# Side-chain edits to a minibinder against a Clp protease subunit

The target, ATP-dependent Clp protease proteolytic subunit 1: MSTYTIPNVIAQHPRGGERITDIYSHLLAERIVYLGTPIDSGVANALIAQLLHLESESPDQEINFYINCEGGDLPSMLAVYDTMQHIGAPVHTTCVGQAIAVGAVLLAGGAPGQRAMLPHARVVLHQPAARGQGPIPDLILQADELVRMRSEIEAILSRHTGRSPEQLREDTDRDRVFTATAALEYGLIDTVLSPRG

The starting minibinder, 77 residues long: MEFIGETGEYRIYKYEYNGKPAYLFVDKENPKIFFLLFEREQDGNSYIPALKFDEDGDMTYDDDFADELLEILEAVQ

Folding the sequences together gives this model.
């Protein structure tokens, strides 16, 4: 198992001296939420807590949600998505590497007009998958749930792209990779960001 | 579970679930790979999705393959 050390930030304390926090806590104070891992229930709960915290701090100010996500768990992603839609603070989404499957749904689910990609980022849409085990009746139940979730995902993407669920199903019959320009044309985002200047 | 026929690629079994048939298409070369077809209803319409289970237990979905398997099922019965 590889490990990744989270860097710390040293900043001036308001009453003088220095304060050390991890980089993500520092970004959160600036209303920046960063998704840099696959989504599981733990990641989803942390993201939801951050979104709720930021709304409680400033209910009408935008939240900046950066996404570099290779996929994850559908129910966990839907919980984050529902929270994004529920809170009053608009969530601006920006893809900064890749937004794959569930990550693409979160990207497209950003506030209208406020969904962006960096120029070399990629979006990948593919059919949902799951693991099944147990006797046949249990497998049928698990398969039925996967079918239901696929329909929910297509409905969500349809709402945010303006494409019909049937078109989305046809377009994602196989894995489909979108460049930033293709994602813009497809309706997954609103802007391709240029270098600051 | 009832064997109901085979092709060159599959052995086909029928299972009853909630009063409706479900079908297993078991790959002859690798019996850990199989497809499950079952009837469900959405928005007042009946349809039959197909789910593929690979040898690791990963489950995927493909509507186009369901039609192919249904043609095979009709030919066997």
């Amino acid at each position: 198992m590889s490990t990744y050390t989270i860097p710390n930030v040293i900043a001036q304390h308001p009453r003088g001296g220095e304060r050390i926090t991890d980089i993500y806590s520092h970004l959160l104070a600036e209303r920046i939420v960063y998704l840099g891992t696959p989504i599981d229930s733990g990641v989803a709960n942390a993201l939801i807590a951050q979104l709720l915290h930021l709304e409680s701090e400033s209910p009408d100010q935008e939240i900046n949600f950066y996404i570099n996500c290779e996929g994850g768990d559908l129910p966990s992603m839907l919980a984050v998505y529902d929270t994004m839609q529920h809170i009053g603070a608009p969530v601006h989404t920006t893809c900064v590497g890749q937004a794959i499957a569930v990550g693409a749904v979160l990207l497209a689910g950003g506030a209208p007009g406020q969904r962006a990609m960096l120029p070399h980022a990629r979006v990948v849409l593919h059919q949902p998958a799951a693991r099944g085990q147990g006797p046949i009746p249990d497998l049928i139940l698990q398969a039925d749930e996967l079918v239901r979730m696929r329909s929910e995902i297509e409905a969500i993407l349809s709402r945010h792209t303006g494409r019909s669920p049937e078109q989305l199903r046809e377009d994602t019959d196989r894995d489909r990779v979108f460049t930033a320009t293709a994602a813009l044309e497809y309706g997954l985002i609103d802007t391709v960001l240029s270098p600051r200047g | 579970m009832e064997f109901i026929g085979e092709t060159g690629e599959y052995r086909i079994y029928k299972y009853e679930y909630n009063g409706k048939p479900a079908y297993l298409f078991v790959d002859k070369e690798n019996p850990k790979i199989f497809f499950l077809l079952f009837e469900r209803e959405q928005d007042g319409n009946s349809y039959i999705p197909a789910l593929k289970f690979d040898e690791d237990g990963d489950m995927t979905y493909d509507d186009d393959f369901a039609d192919e398997l249904l043609e095979i099922l009709e030919a066997v019965q």

The site centred on a target helix running from hydrophobic Ile136, Leu139 and Ile140, past Ala143, Asp144 and Val147, to Arg150. The binder laid its sheet across this helix and paired one strand with the backbone of a target loop at Ala130 and Gly132. All structures and binding outcomes here were computed, not measured.

Each step edited the template, meaning the best design so far. Edited residues belong to the binder, and their contact partners to the target.

## 1. L24M, Y47E and M59W

Binder Leu24 touched Ile136, Tyr47 grazed Val147, and Met59 nestled among Ala130, Gln142, Ala143 and Leu146. The predicted call on the trio: worse. The variant could not be placed with confidence. Tryptophan may have overfilled the methionine's niche, though the other edits could share the blame.

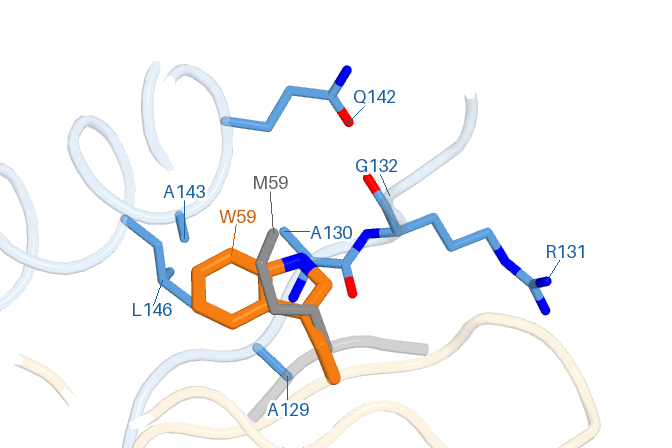
M59W overlaid on the template's pose, with the old side chain gray, the new one orange, and target residues including Ala130, Gln142 and Leu146 blue. Throughout, dashed lines are the polar contacts of just the one model drawn; the text goes by what most predictions agree on, which may be fewer bonds.

## 2. D58Y

Binder Asp58 formed a salt bridge with Arg131. The modelled interaction between the target and the D58Y variant suffered. No reliable pose emerged, and the cause may have been the lost charge pair, the bulky ring beside the target loop, or both.

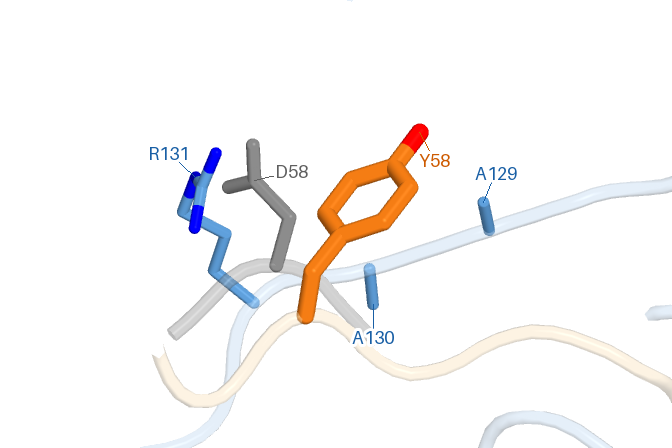
D58Y beside target Ala129, Ala130 and Arg131.

## 3. R40D

Binder Arg40 made a salt bridge with Asp144 and leaned on Val147. The R40D variant was one to drop, predicted to bind far worse. Its placement was uncertain, but an acid facing Asp144 would probably turn attraction into repulsion.

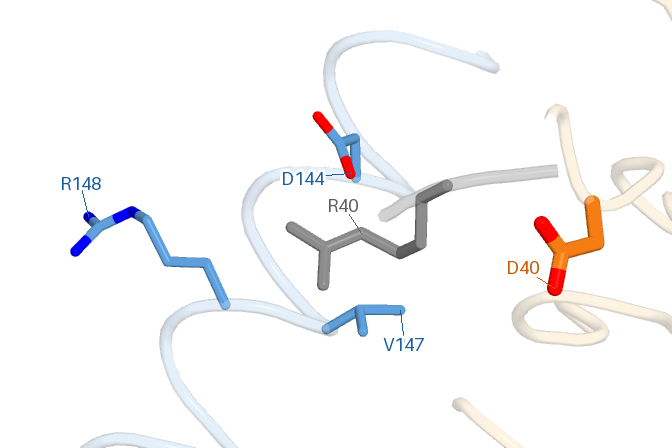
R40D overlaid on the template's pose, near target Asp144, Val147 and Arg148.

## 4. L24W, D62Y and D63N

Binder Leu24 rested on Ile136, Asp62 had no lasting partner, and Asp63 formed salt bridges with Arg150 and Arg169. The computed call: about the same, so the template stayed. Trp24 reached Ile136 and Leu139, and binder Met1 also met Ile136, while neither Tyr62 nor Asn63 held a contact. Either the salt bridges mattered little or the added packing offset their loss.

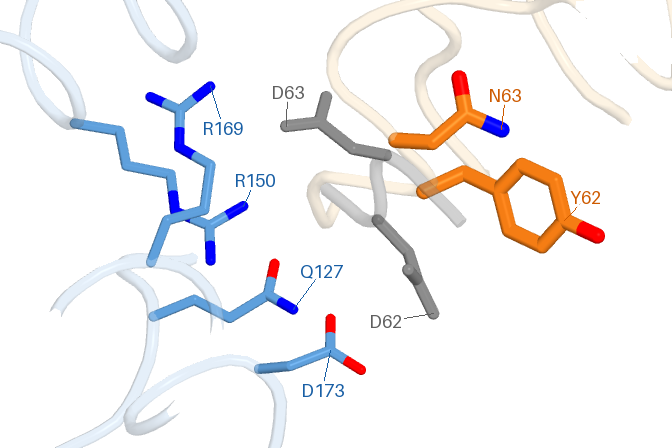
D63N and D62Y with target Gln127, Arg150, Arg169 and Asp173.

## 5. Y17N and I72A

Binder Tyr17 covered Ile140 and Leu141, while Ile72, in the binder's helix, had no regular target contact. The predicted interaction suffered. Asn17 kept only Ile140, although binder Tyr61 gained a hydrogen bond to Arg169. Reduced hydrophobic cover could explain the decline, as could weaker packing within the binder around Ala72.

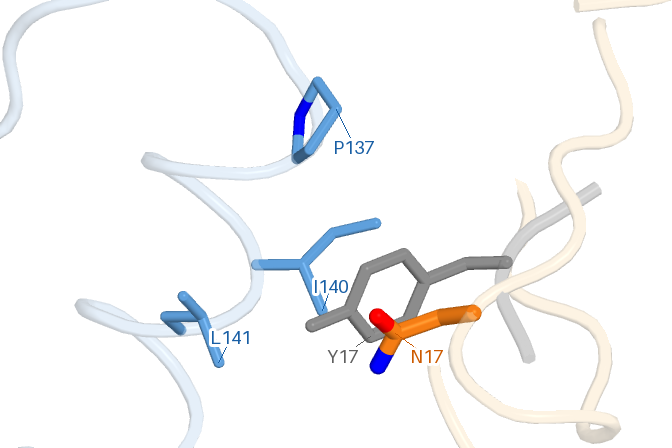
Y17N near target Pro137, Ile140 and Leu141.

## 6. L51Q and Y61H

Binder Leu51 sat against Ala143 and Val147, and Tyr61 against Val147 and Arg150. This variant was a drop, expected to bind worse. It gave no trustworthy pose. A polar amide may have suited the nonpolar patch at Ala143 poorly, but the histidine's effect could not be separated out.

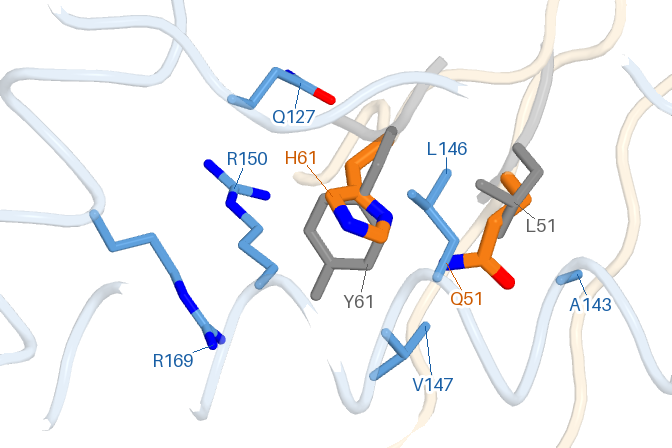
Y61H and L51Q with target Ala143, Val147 and Arg150.

## 7. R40Q and D62L

Binder Arg40 engaged Asp144 and Val147, whereas loop residue Asp62 lacked a consistent partner. The modelled call: worse. With no dependable pose to inspect, one plausible reading was that glutamine replaced arginine poorly opposite Asp144, though D62L may have contributed.

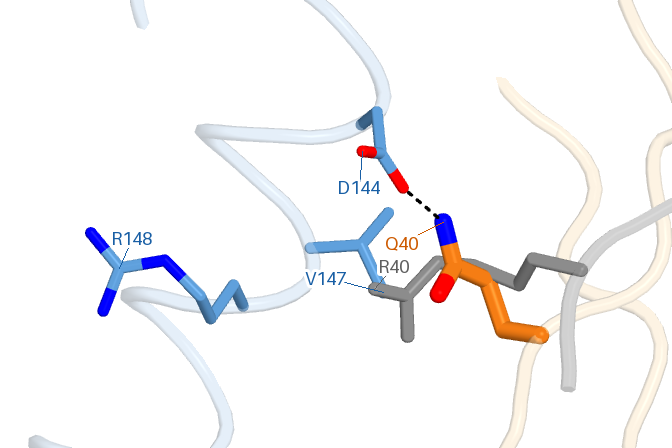
R40Q near target Asp144, Val147 and Arg148.

## 8. Y47F and D63H

Binder Tyr47 only brushed Val147, and Asp63 paired with Arg150 and Arg169. The computed interaction was essentially unaffected, and the starting design remained the template. Phe47 settled against Val147, while His63 just grazed Asp173. As in step 4, losing the salt bridges carried no clear net cost.

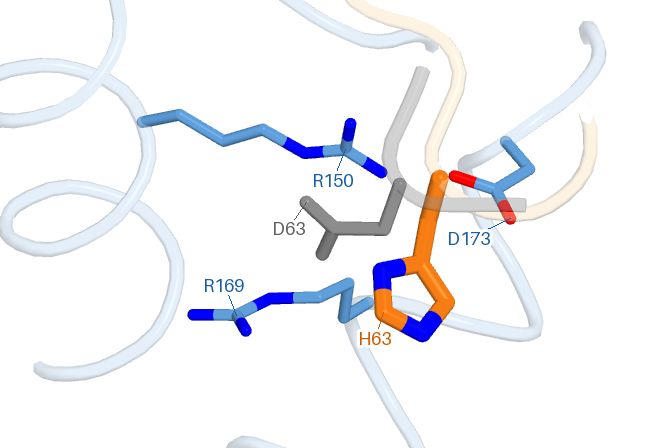
D63H with target Arg150, Arg169 and Asp173.

## 9. L51M, D56T and D62M

Binder Leu51 touched Ala143 and Val147, Asp56 made a backbone hydrogen bond to Arg131, and Asp62 had no stable contact. The variant was dropped, with binding predicted to be worse. Met51 kept Ala143 but traded Val147 for Leu146, Thr56 preserved the backbone bond, and Met62 found no partner. The longer side chain at 51 may have fitted less well, but the contacts offered no clear explanation.

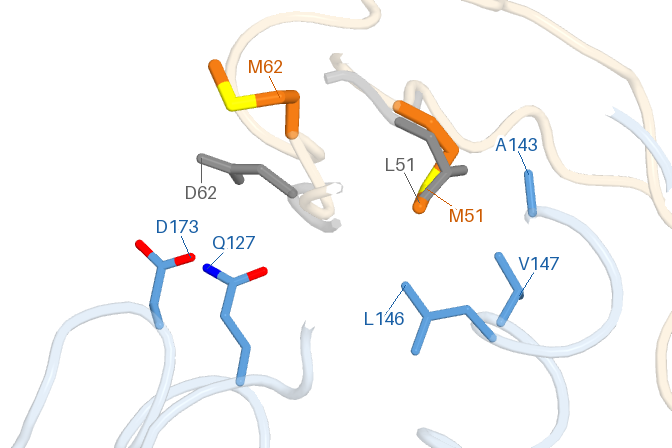
L51M and D62M with target Gln127, Ala143, Leu146 and Val147.

## 10. L24H, R40H and D58T

Binder Leu24 lay on Ile136, while Arg40 and Asp58 formed salt bridges with Asp144 and Arg131, respectively. The predicted call: far better. All three edits entered the template.

His24 still touched Ile136, and Thr58 skimmed the target loop. His40 hydrogen-bonded to Asp144 and pressed against Val147 and Arg148. Elsewhere in the binder, Phe34 reached Ile136, Leu36 reached Leu139, and Glu41 made a backbone hydrogen bond to Arg148, while Gln42 let go of Ser151 and Asp63 lost its bridge to Arg150. A compact histidine may have let the sheet settle closer while still satisfying Asp144, but no single edit could take the credit.

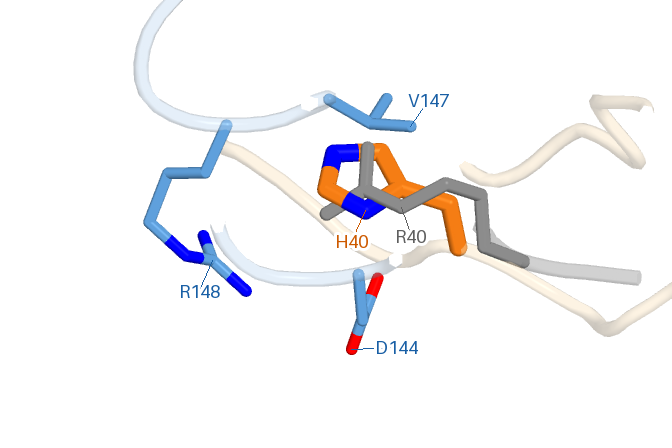
R40H beside target Asp144, Val147 and Arg148.

## 11. Y61Q

Binder Tyr61 now touched Val147, Arg150 and Arg169, hydrogen-bonding to Arg169 and, through its backbone, to Gln127. The modelled interaction benefited, and Y61Q was carried forward. Gln61 kept Gln127 and Val147 and hydrogen-bonded to Arg150. Binder Thr60 also met Ala129, while Asp56 lost a salt bridge to Arg131. A flexible amide probably partnered Arg150 better than the ring had.

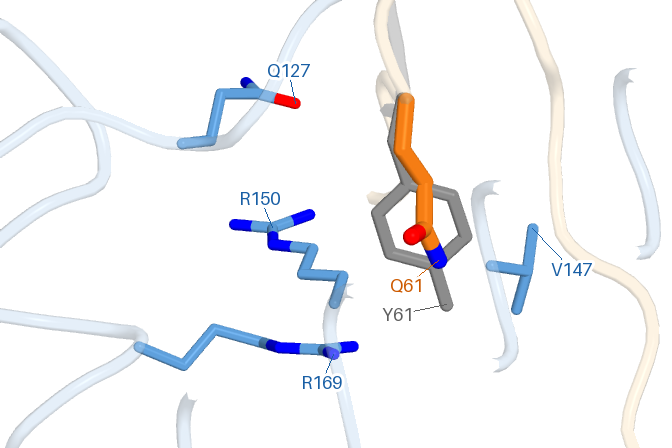
Y61Q with target Gln127, Val147, Arg150 and Arg169.

## 12. L51V and F65M

Binder Leu51 spanned Ala143 and Val147, and helix residue Phe65 made no sustained target contact. This variant was a keeper, predicted to bind better, and became the template. Val51 touched only Ala143, but binder Phe53 now reached Ala143 too, and Gln61 packed against Arg150. Met65 stayed uninvolved. The smaller valine may have made room for its neighbours, although an indirect effect of F65M remained possible.

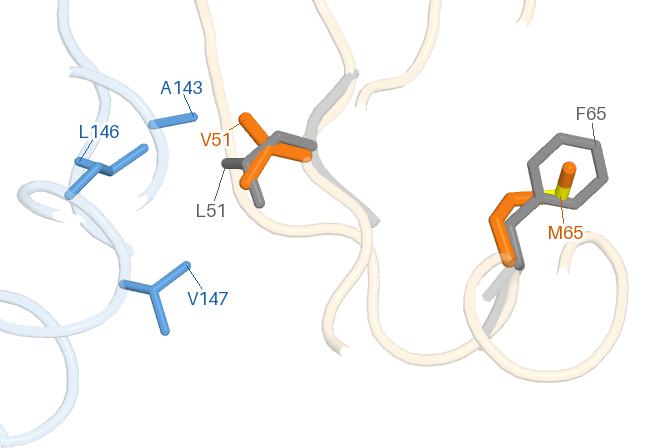
L51V and F65M with target Ala143, Leu146 and Val147.

## 13. Q61Y

Binder Gln61 lay against Val147 and Arg150, with hydrogen bonds to Arg150 and Gln127. The computed call on restoring tyrosine: worse. Tyr61 kept the backbone bond and touched Gln127 and Arg150, and binder Asp56 regained its salt bridge. The hydrogen bond to Arg150 was gone, however, supporting the reading of step 11.

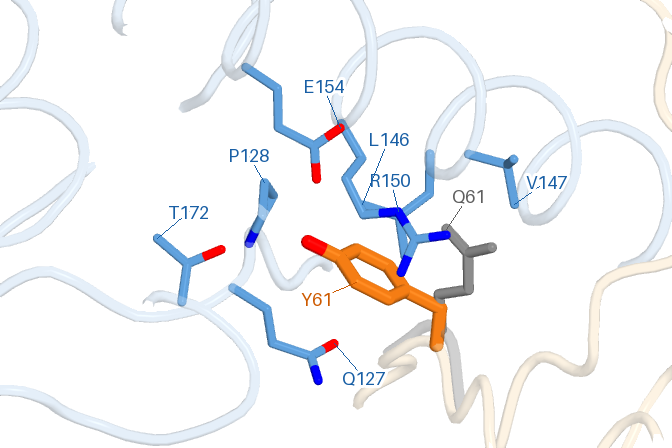
Q61Y among target Gln127, Val147 and Arg150.

## 14. V51W and Q61Y

Binder Val51 rested on Ala143, and Gln61 engaged Gln127, Val147 and Arg150. The predicted interaction suffered badly. Trp51 spread over Ala143, Leu146 and Val147, and Tyr61 shifted to Arg169. Despite some new contacts elsewhere, binder Tyr15 and Ala22 lost Ile140, and Glu41 lost Arg148. Since Q61Y alone had cost less, tryptophan appeared to add a penalty, perhaps by propping the sheet off the helix.

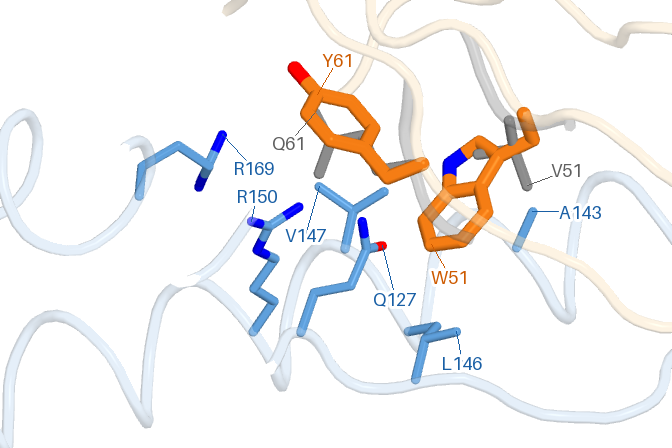
Q61Y and V51W with target Ala143, Leu146, Val147 and Arg169.

## 15. Q42E

Binder Gln42 leaned on Arg148 and hydrogen-bonded to its backbone. The Q42E variant brought no real gain or loss in expected binding and was not kept. Glu42 bonded to Ser151 instead, apparently an even trade.

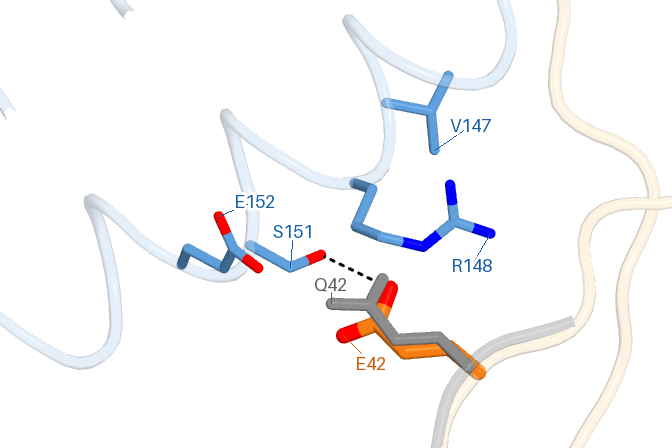
Q42E near target Arg148, Ser151 and Glu152.

## 16. Q42E and Y47F

Binder Gln42 engaged Arg148, while Tyr47 lightly brushed Val147 and Arg169. The modelled call: no appreciable difference, leaving the template unchanged. Glu42 again bonded to Ser151, Phe47 rested on Val147, and binder Asp56 lost its backbone bond to Arg131. Set beside step 15, this suggested that the hydroxyl of Tyr47 mattered little.

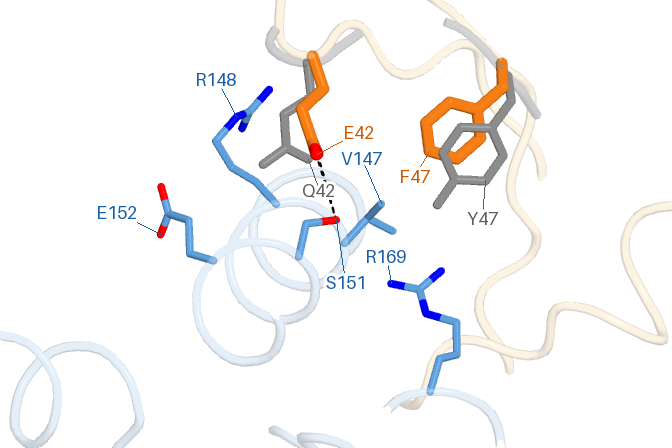
Q42E and Y47F with target Val147, Arg148 and Ser151.

## What this target wants from a binder

The best design came from step 12: MEFIGETGEYRIYKYEYNGKPAYHFVDKENPKIFFLLFEHEQDGNSYIPAVKFDEDGTMTQDDDMADELLEILEAVQ

It carried L24H, R40H, L51V, D58T, Y61Q and F65M, had a confidently modelled interface, and was predicted to bind far better than the start.

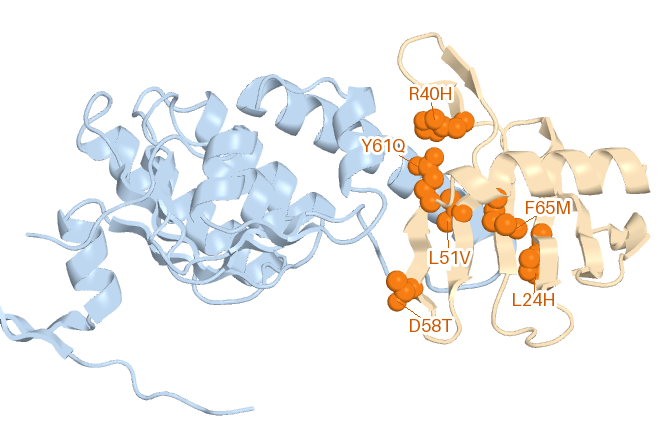
The final complex, with the target pale blue, the binder pale orange, and side chains that differ from the start as orange spheres.

The predictions favored a largely hydrophobic sheet over target Ile136, Leu139, Ile140 and Ala143, supplied by binder Tyr15, Tyr17, Phe34, Leu36, Phe38 and Phe53. Binder Gly57 and Met59 paired with the target loop's backbone. Most of these residues were never varied, so their importance was inferred from contacts.

The clearest preference was for glutamine over tyrosine at binder position 61, facing target Arg150. The best variants also had histidine at 40, bonding to target Asp144, and a small hydrophobic valine at 51, though both arrived with other edits. Positions 42, 47 and 63 tolerated change in at least some combinations.

The predictions argued against an acid at 40, tryptophan at 51 and tyrosine at 58. Less certainly, they disfavored glutamine at 40, glutamine or methionine at 51, tryptophan at 59 and losing the ring at 17. Overall, they favored a snug sheet with well-placed hydrogen bonds over extra bulk or keeping every salt bridge.